Target, an MmcQ/YjbR family DNA-binding protein from Rhodobacterales: MTRAEFDTLCARHPGAVLSGPGELDAWKVGGKMFACFGHTDTRATNDDHAVVRCADAEMARMLIETGAAGKPAYFRGAWVRLDLAALDADEAAHRIAVSYDTIRAGLTKKAQAALPPRED

Starting nanobody: QVQLVESVGGLVQPGDSLRLSCAASGPTFSKYNMAWFRQVPGKEREFVSHITWKGITFYADSVEGRFTISRDSAKRTVYLQMNTLAPEDTAAYYCAASRIFSDRFYLESRYDSWGQGTLVTVSS

Structure prediction before any mutation:
Amino acid sequence: MTRAEFDTLCARHPGAVLSGPGELDAWKVGGKMFACFGHTDTRATNDDHAVVRCADAEMARMLIETGAAGKPAYFRGAWVRLDLAALDADEAAHRIAVSYDTIRAGLTKKAQAALPPRED
Amino acid sequence: QVQLVESVGGLVQPGDSLRLSCAASGPTFSKYNMAWFRQVPGKEREFVSHITWKGITFYADSVEGRFTISRDSAKRTVYLQMNTLAPEDTAAYYCAASRIFSDRFYLESRYDSWGQGTLVTVSS
Repeated sequence: MTRAEFDTLCARHPGAVLSGPGELDAWKVGGKMFACFGHTDTRATNDDHAVVRCADAEMARMLIETGAAGKPAYFRGAWVRLDLAALDADEAAHRIAVSYDTIRAGLTKKAQAALPPRED
Repeated sequence: QVQLVESVGGLVQPGDSLRLSCAASGPTFSKYNMAWFRQVPGKEREFVSHITWKGITFYADSVEGRFTISRDSAKRTVYLQMNTLAPEDTAAYYCAASRIFSDRFYLESRYDSWGQGTLVTVSS
């Protein structure tokens, strides 16, 4: 899939915000990243890969070890790298939903209450 | 691609136990994630249990605490121990395998090898 298609899936989540100028290229909820694309201080975008959060480190390790996802360069533990060119829309939607839900659930109760309600 | 053959099922009474086995043929059993699904005629195939290549287990809510999945690498076999069987457990049981792990292991689309199925009947 393209970066633009991936962005469309991220934008559907309540309170999802794309990073602004001078920030790391990322989608955020409650100020925390749930998808990350760039790793440069020049703010250049990387449209080839996305880094997303798994439910826990065990899930991330199993995905990486079987080749379902890649190991990210700058993230540890429960994060995986997705090759967007090889990623279908159904798997992308699932990876984004898991990441978004995990990050949102880790926010303070006050921060969660300030977000739009979840719609299923 | 791995070939999968389930054991003969059976007719049992409510409260009984039954153990299913699934023998796998092929060179790489130790690398496969294994699962059991079941299907009542006229209904969709539903997830029962999953065991990863590393032995981590998952269960459908309807069977958790009653059913146990296990594997034996030496025998190239996965097992489903079914305890406290009820009429609602009557179904054709299918063994499934996948080389790539998915955290959506409850989806039949995540498996690329299937057994022919075996009938388990729990009398009412």

The site is largely helical. One stretch of the target offers M59, M62, L63 and T66, flanked by charged E58, R61 and E65 and the loop residue A68. Another offers D90, E91, H94, R95 and V98. Numbering is sequential along each chain, and every replacement is in the nanobody.

All structures and outcomes here are computed, with no assay behind them. Each mutant is compared with the working design, the best so far, initially the starting nanobody.

## Mutant 1: D103Y

D103, in CDR3, hydrogen-bonds to the target's H94, rests against it and forms a salt bridge with R95. How does D103Y fare against the target?

Result: Far worse, by prediction. No reliable pose emerges. Tyrosine is bulky and neutral, so it probably fits poorly and leaves R95 without its partner.

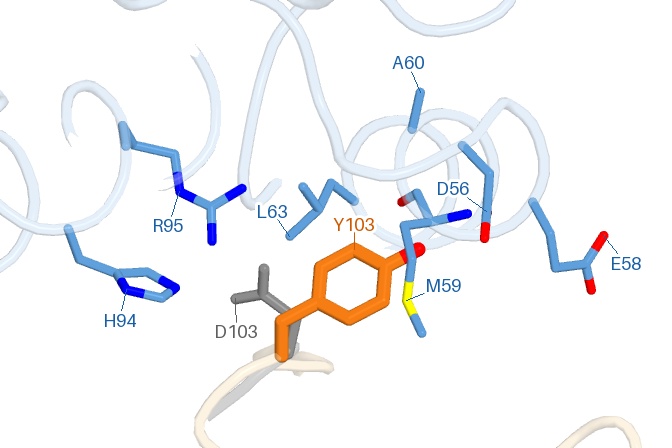
D103Y laid onto the earlier pose near H94 and R95, with the old side chain gray, the new one orange and target residues blue. Dashes in these pictures mark polar contacts in a single prediction; the discussion ignores those that don't recur across predictions.

## Mutant 2: I56V and R104I

I56, in CDR2, touches the target's E58 and M62. R104, in CDR3, pairs with D90 and E91 and leans on H94. Keep I56V with R104I, cut them, or indifferent?

Result: Cut; predicted binding worsens. The pose is uncertain. Lost charge pairing or reduced packing could be responsible.

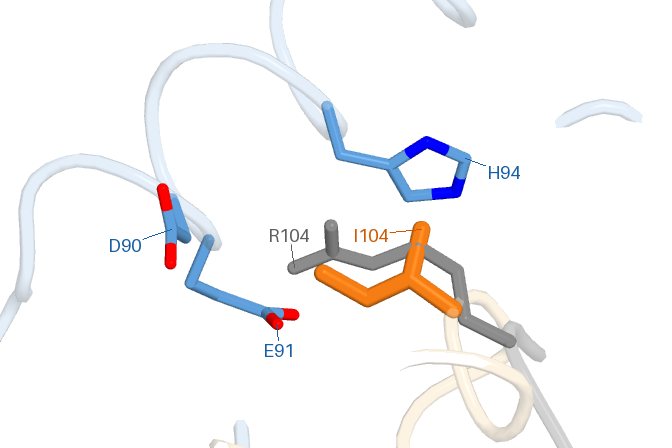
R104I with the target's D90, E91 and H94.

## Mutant 3: D103E

D103E keeps the negative charge facing the target's H94 and R95 but lengthens the side chain. Would it tighten or loosen the grip?

Result: Loosen it, the prediction says. No dependable pose appears. Charge alone seems insufficient, and aspartate's shorter reach may matter.

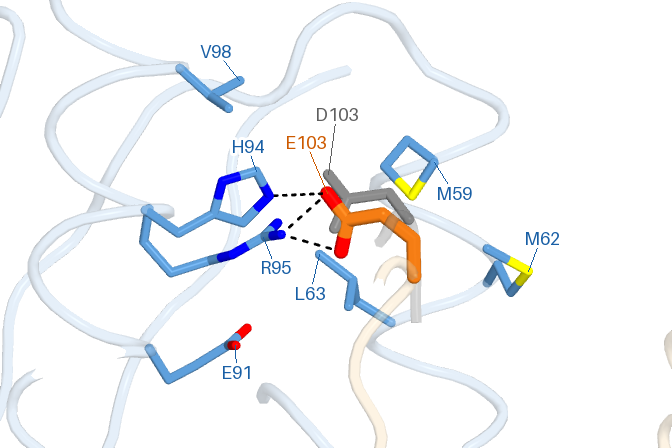
D103E among target residues including H94 and R95.

## Mutant 4: K54R and R110K

K54, in CDR2, pairs with the target's E65, close to the like-charged R61. R110, in CDR3, pairs with D90 and E91. Is binding better after K54R with R110K, or not?

Result: Better, as modelled, and both enter the working design. R54 has the same neighbours as the lysine, while K110 keeps only E91. These contacts do not explain the gain, and neither replacement can take sole credit.

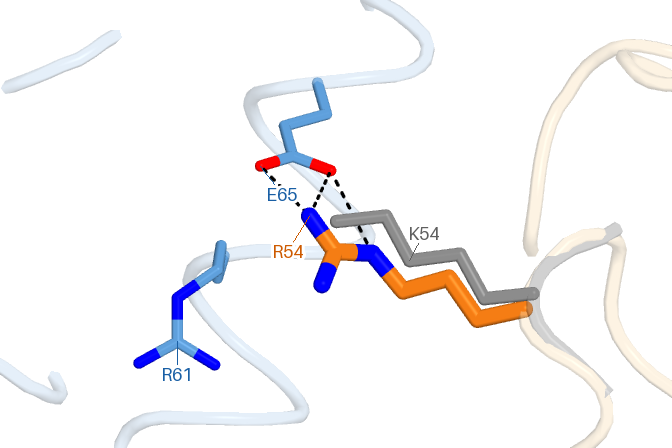
K54R beside the target's R61 and E65.

## Mutant 5: R54K and F101Y

R54 pairs with the target's E65. F101, in CDR3, nestles against M59, M62, L63 and T66, with a backbone hydrogen bond to T66. How does R54K with F101Y change affinity?

Result: It probably lowers predicted affinity. The pose is unresolved. A hydroxyl may suit this greasy patch poorly, but the return to lysine could also contribute.

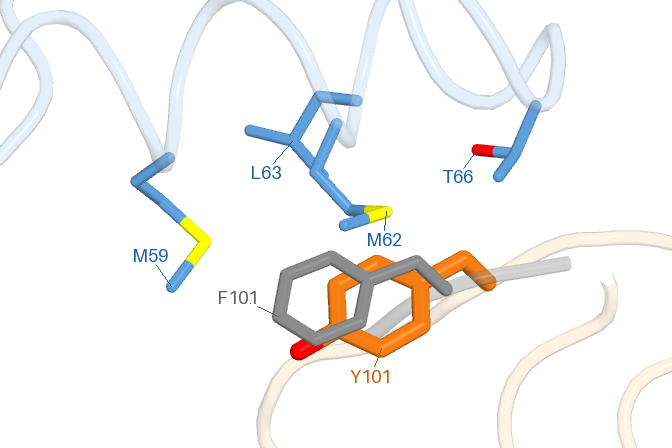
F101Y with the target's M59, M62, L63 and T66.

## Mutant 6: W53M and F101Y

W53, in CDR2, lies against the target's E65 and T66, and F101 covers the patch around M59. How does W53M with F101Y compare with the working design?

Result: It is predicted to fare worse. M53 keeps tryptophan's partners, but Y101 loses M59. The nanobody's F58 also leaves M59 and I56 leaves M62, while D103 and R54 pick up those methionines, respectively. This rearranged packing may be less snug.

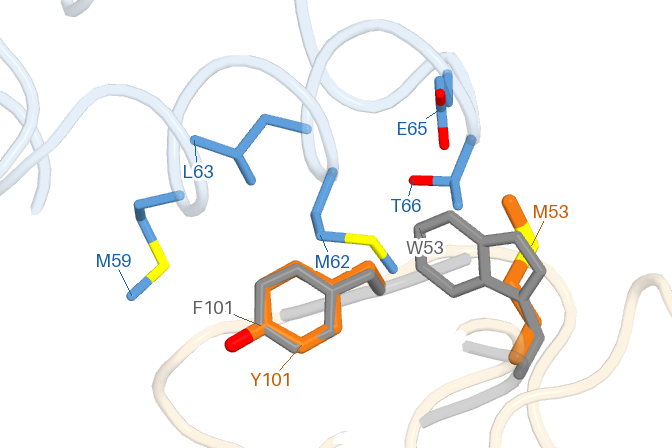
F101Y and W53M with the target's M59, M62, L63, E65 and T66.

## Mutant 7: W53R and D103T

W53 touches the target's E65 and T66, while D103 engages H94 and R95. What is the call on W53R with D103T: keep, cut, or indifferent?

Result: Cut; computed binding worsens greatly, with no trustworthy pose. Threonine cannot form a salt bridge with R95, and arginine may pack less well than a ring. Their effects cannot be separated.

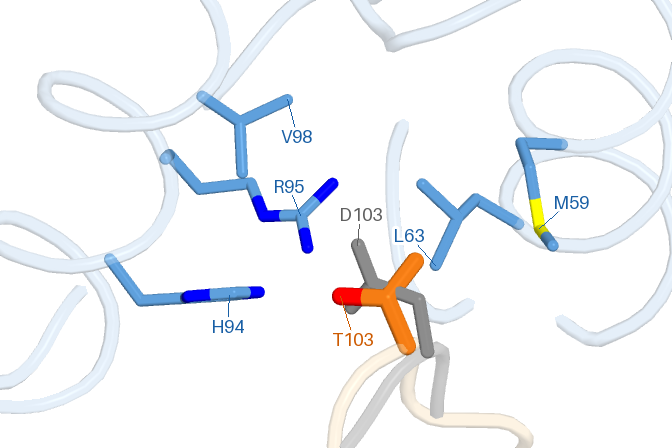
D103T laid onto the earlier pose near the target's H94 and R95.

## Mutant 8: W53F

W53F puts a smaller aromatic ring where tryptophan meets the target's E65 and T66. Would the grip tighten or loosen?

Result: The modelled grip tightens greatly, and F53 joins the working design. It keeps E65 and T66 and also reaches M62. The compact ring probably settles more closely against the helix.

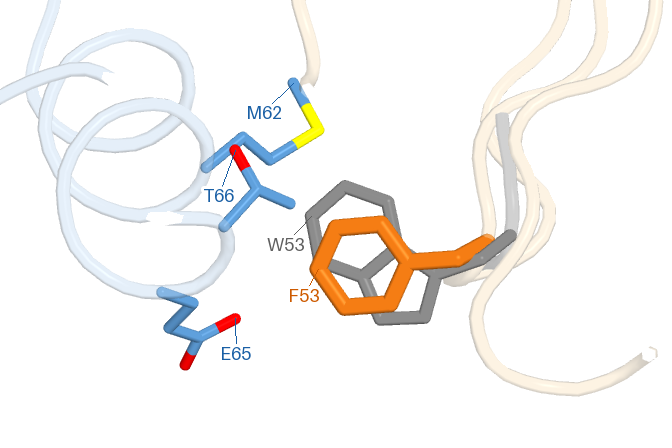
W53F against the target's M62, E65 and T66.

## Mutant 9: F101M

F101M puts a flexible, nonpolar chain in place of the ring touching the target's M59, M62, L63 and T66. Is binding better afterwards?

Result: No, it is predicted to be far worse. The nanobody cannot be placed with confidence. Hydrophobicity alone seems inadequate without the ring's broad, rigid shape.

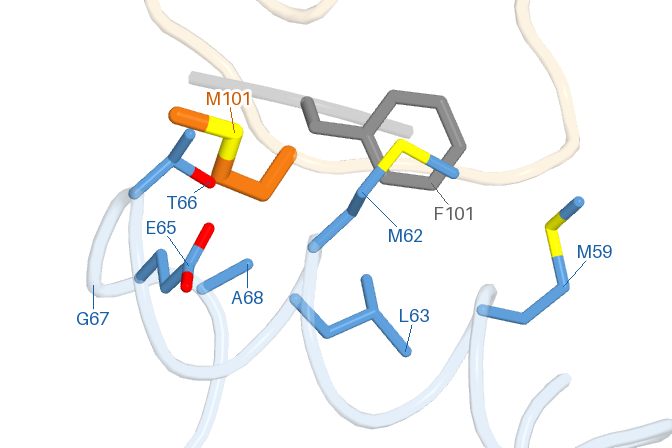
F101M laid onto the earlier pose near the target's M59, M62, L63 and T66.

## Mutant 10: I56V and R104K

I56 touches the target's E58 and M62, and R104 engages D90, E91 and H94. What do I56V and R104K together do to affinity?

Result: They probably lower computed affinity a great deal, and no clear pose remains. Lysine keeps the charge but may not span both acids as arginine's forked tip can. The shorter valine could also be at fault.

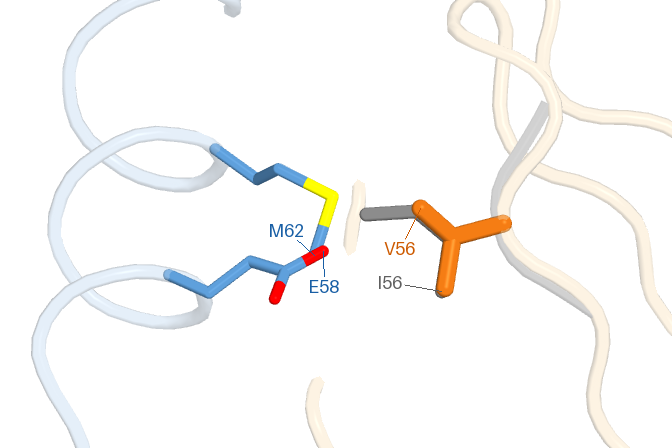
I56V laid onto the earlier pose beside the target's E58 and M62.

## Mutant 11: F101E

F101E substitutes an acid for the ring lying on the target's M59, M62, L63 and T66. How does this mutant fare?

Result: Far worse in the prediction, without a settled pose. Burying a charge among methionines and leucine is probably costly, as is losing the ring.

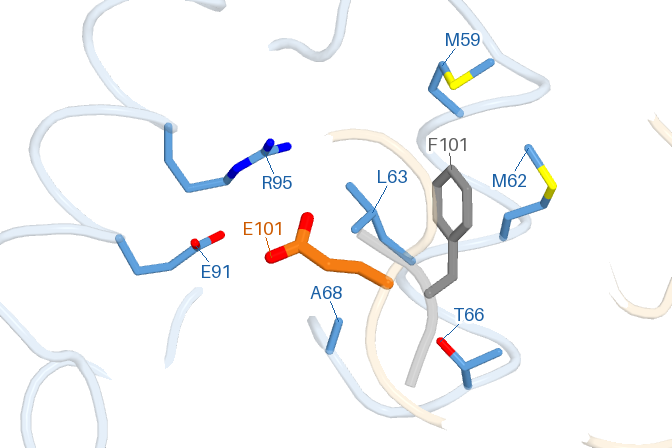
F101E laid onto the earlier pose near the target's M59, M62, L63 and T66.

## Mutant 12: F101Y

F101Y, now alone, adds a hydroxyl to the ring contacting the target's M59, M62, L63 and T66. Keep, cut, or indifferent?

Result: Cut; predicted binding falls sharply. Y101 retains M62, L63 and T66, including the backbone hydrogen bond, but both it and the nanobody's F58 lose M59. The hydroxyl probably disturbs a close nonpolar fit.

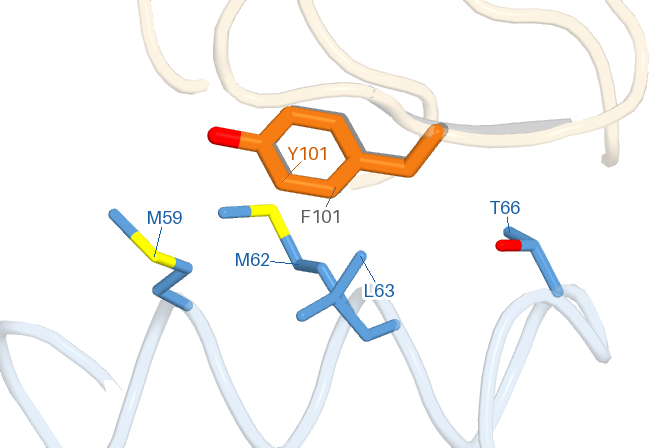
F101Y beside the target's M59, M62, L63 and T66.

## Mutant 13: R104L

R104 pairs with the target's D90 and E91 and rests on H94. Would R104L tighten or loosen the hold?

Result: It is expected to loosen it greatly. The pose is indeterminate. Leucine has neither the charge nor the reach to pair with the acids, which likely explains the loss.

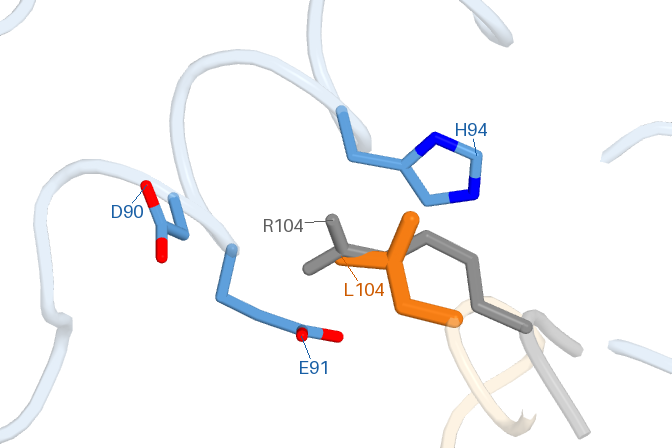
R104L with the target's D90, E91 and H94.

## Mutant 14: I56K and D103W

I56 sits against the target's E58 and M62, and D103 against H94 and R95. Is binding better after I56K with D103W?

Result: No, modelled binding is much worse, with no credible pose. Tryptophan probably repeats tyrosine's problems of bulk and missing charge, leaving the effect of K56 unknown.

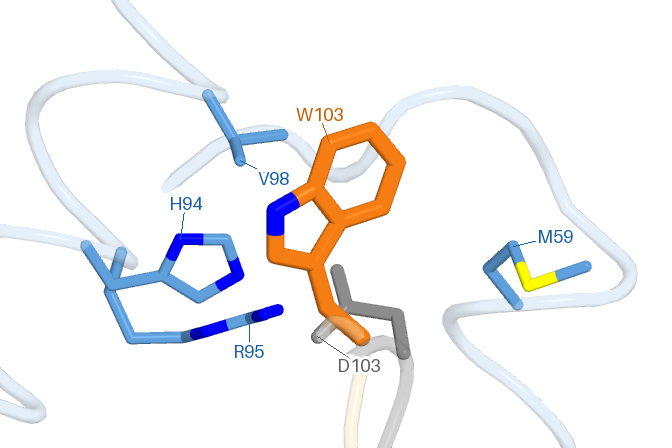
D103W laid onto the earlier pose near the target's M59, H94, R95 and V98.

## Mutant 15: I56Y and I100T

I56 contacts the target's E58 and M62, while I100, in CDR3, now touches only A68. How does I56Y with I100T change affinity?

Result: It probably lowers predicted affinity. Y56 keeps both neighbours and adds a hydrogen bond to E58, and T100 still touches A68. The contacts do not account for the decline, but they show that an added hydrogen bond need not bring a gain.

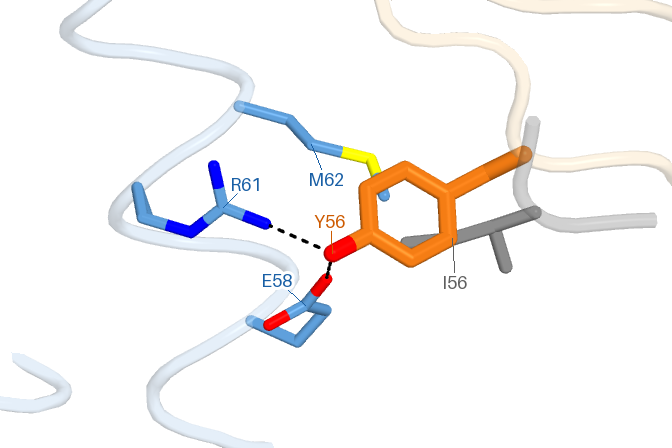
I56Y with the target's E58, R61 and M62.

## Mutant 16: F53L and R104Y

F53 lies on the target's M62, E65 and T66, and R104 engages D90, E91 and H94. How does F53L with R104Y fare?

Result: Far worse, as computed, and the placement is unreliable. Losing arginine's charge could suffice, judging from R104L, though removing the ring at 53 may add to the cost.

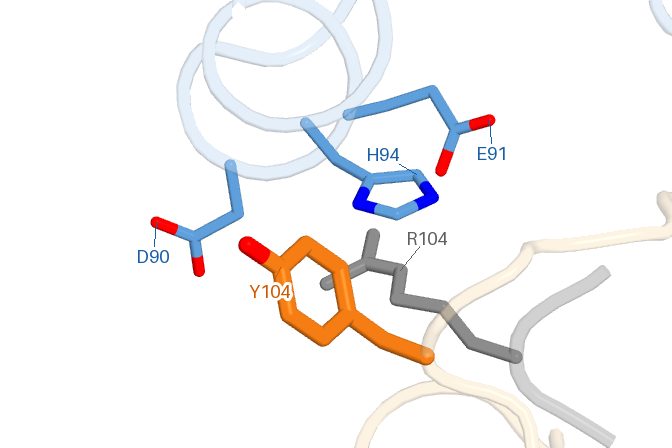
R104Y with the target's D90, E91 and H94.

## Mutant 17: T52S

T52S removes a methyl group from a CDR2 residue resting on the target's M62. Keep, cut, or indifferent?

Result: Keep; predicted binding improves, and S52 enters the working design. Serine only grazes M62, but R54 now lies against that methionine and gains a salt bridge with E58. The smaller residue may let the loop settle differently.

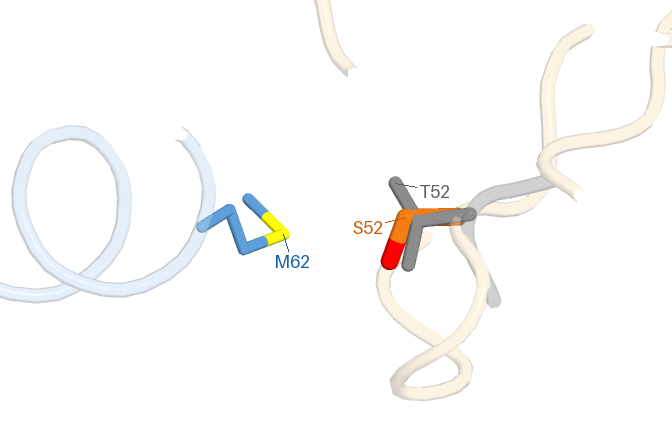
T52S beside the target's M62.

## Mutant 18: I56L

I56L moves the branch in the side chain touching the target's E58 and M62. Would it tighten or loosen the grip?

Result: Neither, likely; the prediction is about level, and I56 stays. L56 keeps E58 but loses M62, perhaps tolerably because F53, R54 and F101 already cover that methionine in the working design.

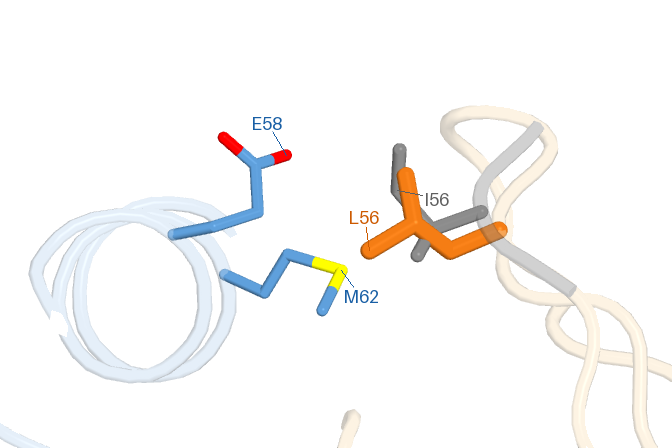
I56L with the target's E58 and M62.

## What the target wants

The best design is mutant 17, carrying T52S, W53F, K54R and R110K, and it is predicted to bind far better than the start.

Final sequence: QVQLVESVGGLVQPGDSLRLSCAASGPTFSKYNMAWFRQVPGKEREFVSHISFRGITFYADSVEGRFTISRDSAKRTVYLQMNTLAPEDTAAYYCAASRIFSDRFYLESKYDSWGQGTLVTVSS

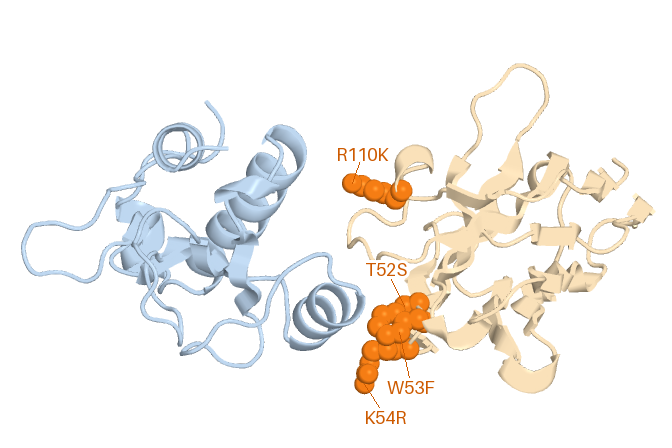
The final complex, with the target pale blue, the nanobody pale orange and side chains that differ from the start as orange spheres.

The predictions favor phenylalanine at nanobody positions 53 and 101, around the target's M62 and T66, with F101 also covering L63 and sharing M59 with F58. They favor a short acid at 103 for H94 and R95, and arginine at 104 for D90 and E91.

In CDR2, a small serine at 52 is preferred, alongside R54 pairing with the target's E58 and E65. R54 arrives together with K110, which makes no contact in the final model, so their separate worth is unknown. Position 56 accepts isoleucine or leucine, and I100 touches A68 at the edge.

The predictions argue against a hydroxyl, a charge or a flexible chain at 101, extra length or bulk at 103, and loss of charge at 104. Even replacements as mild as F101Y and D103E weaken modelled binding, so this target appears to need shape as well as chemistry.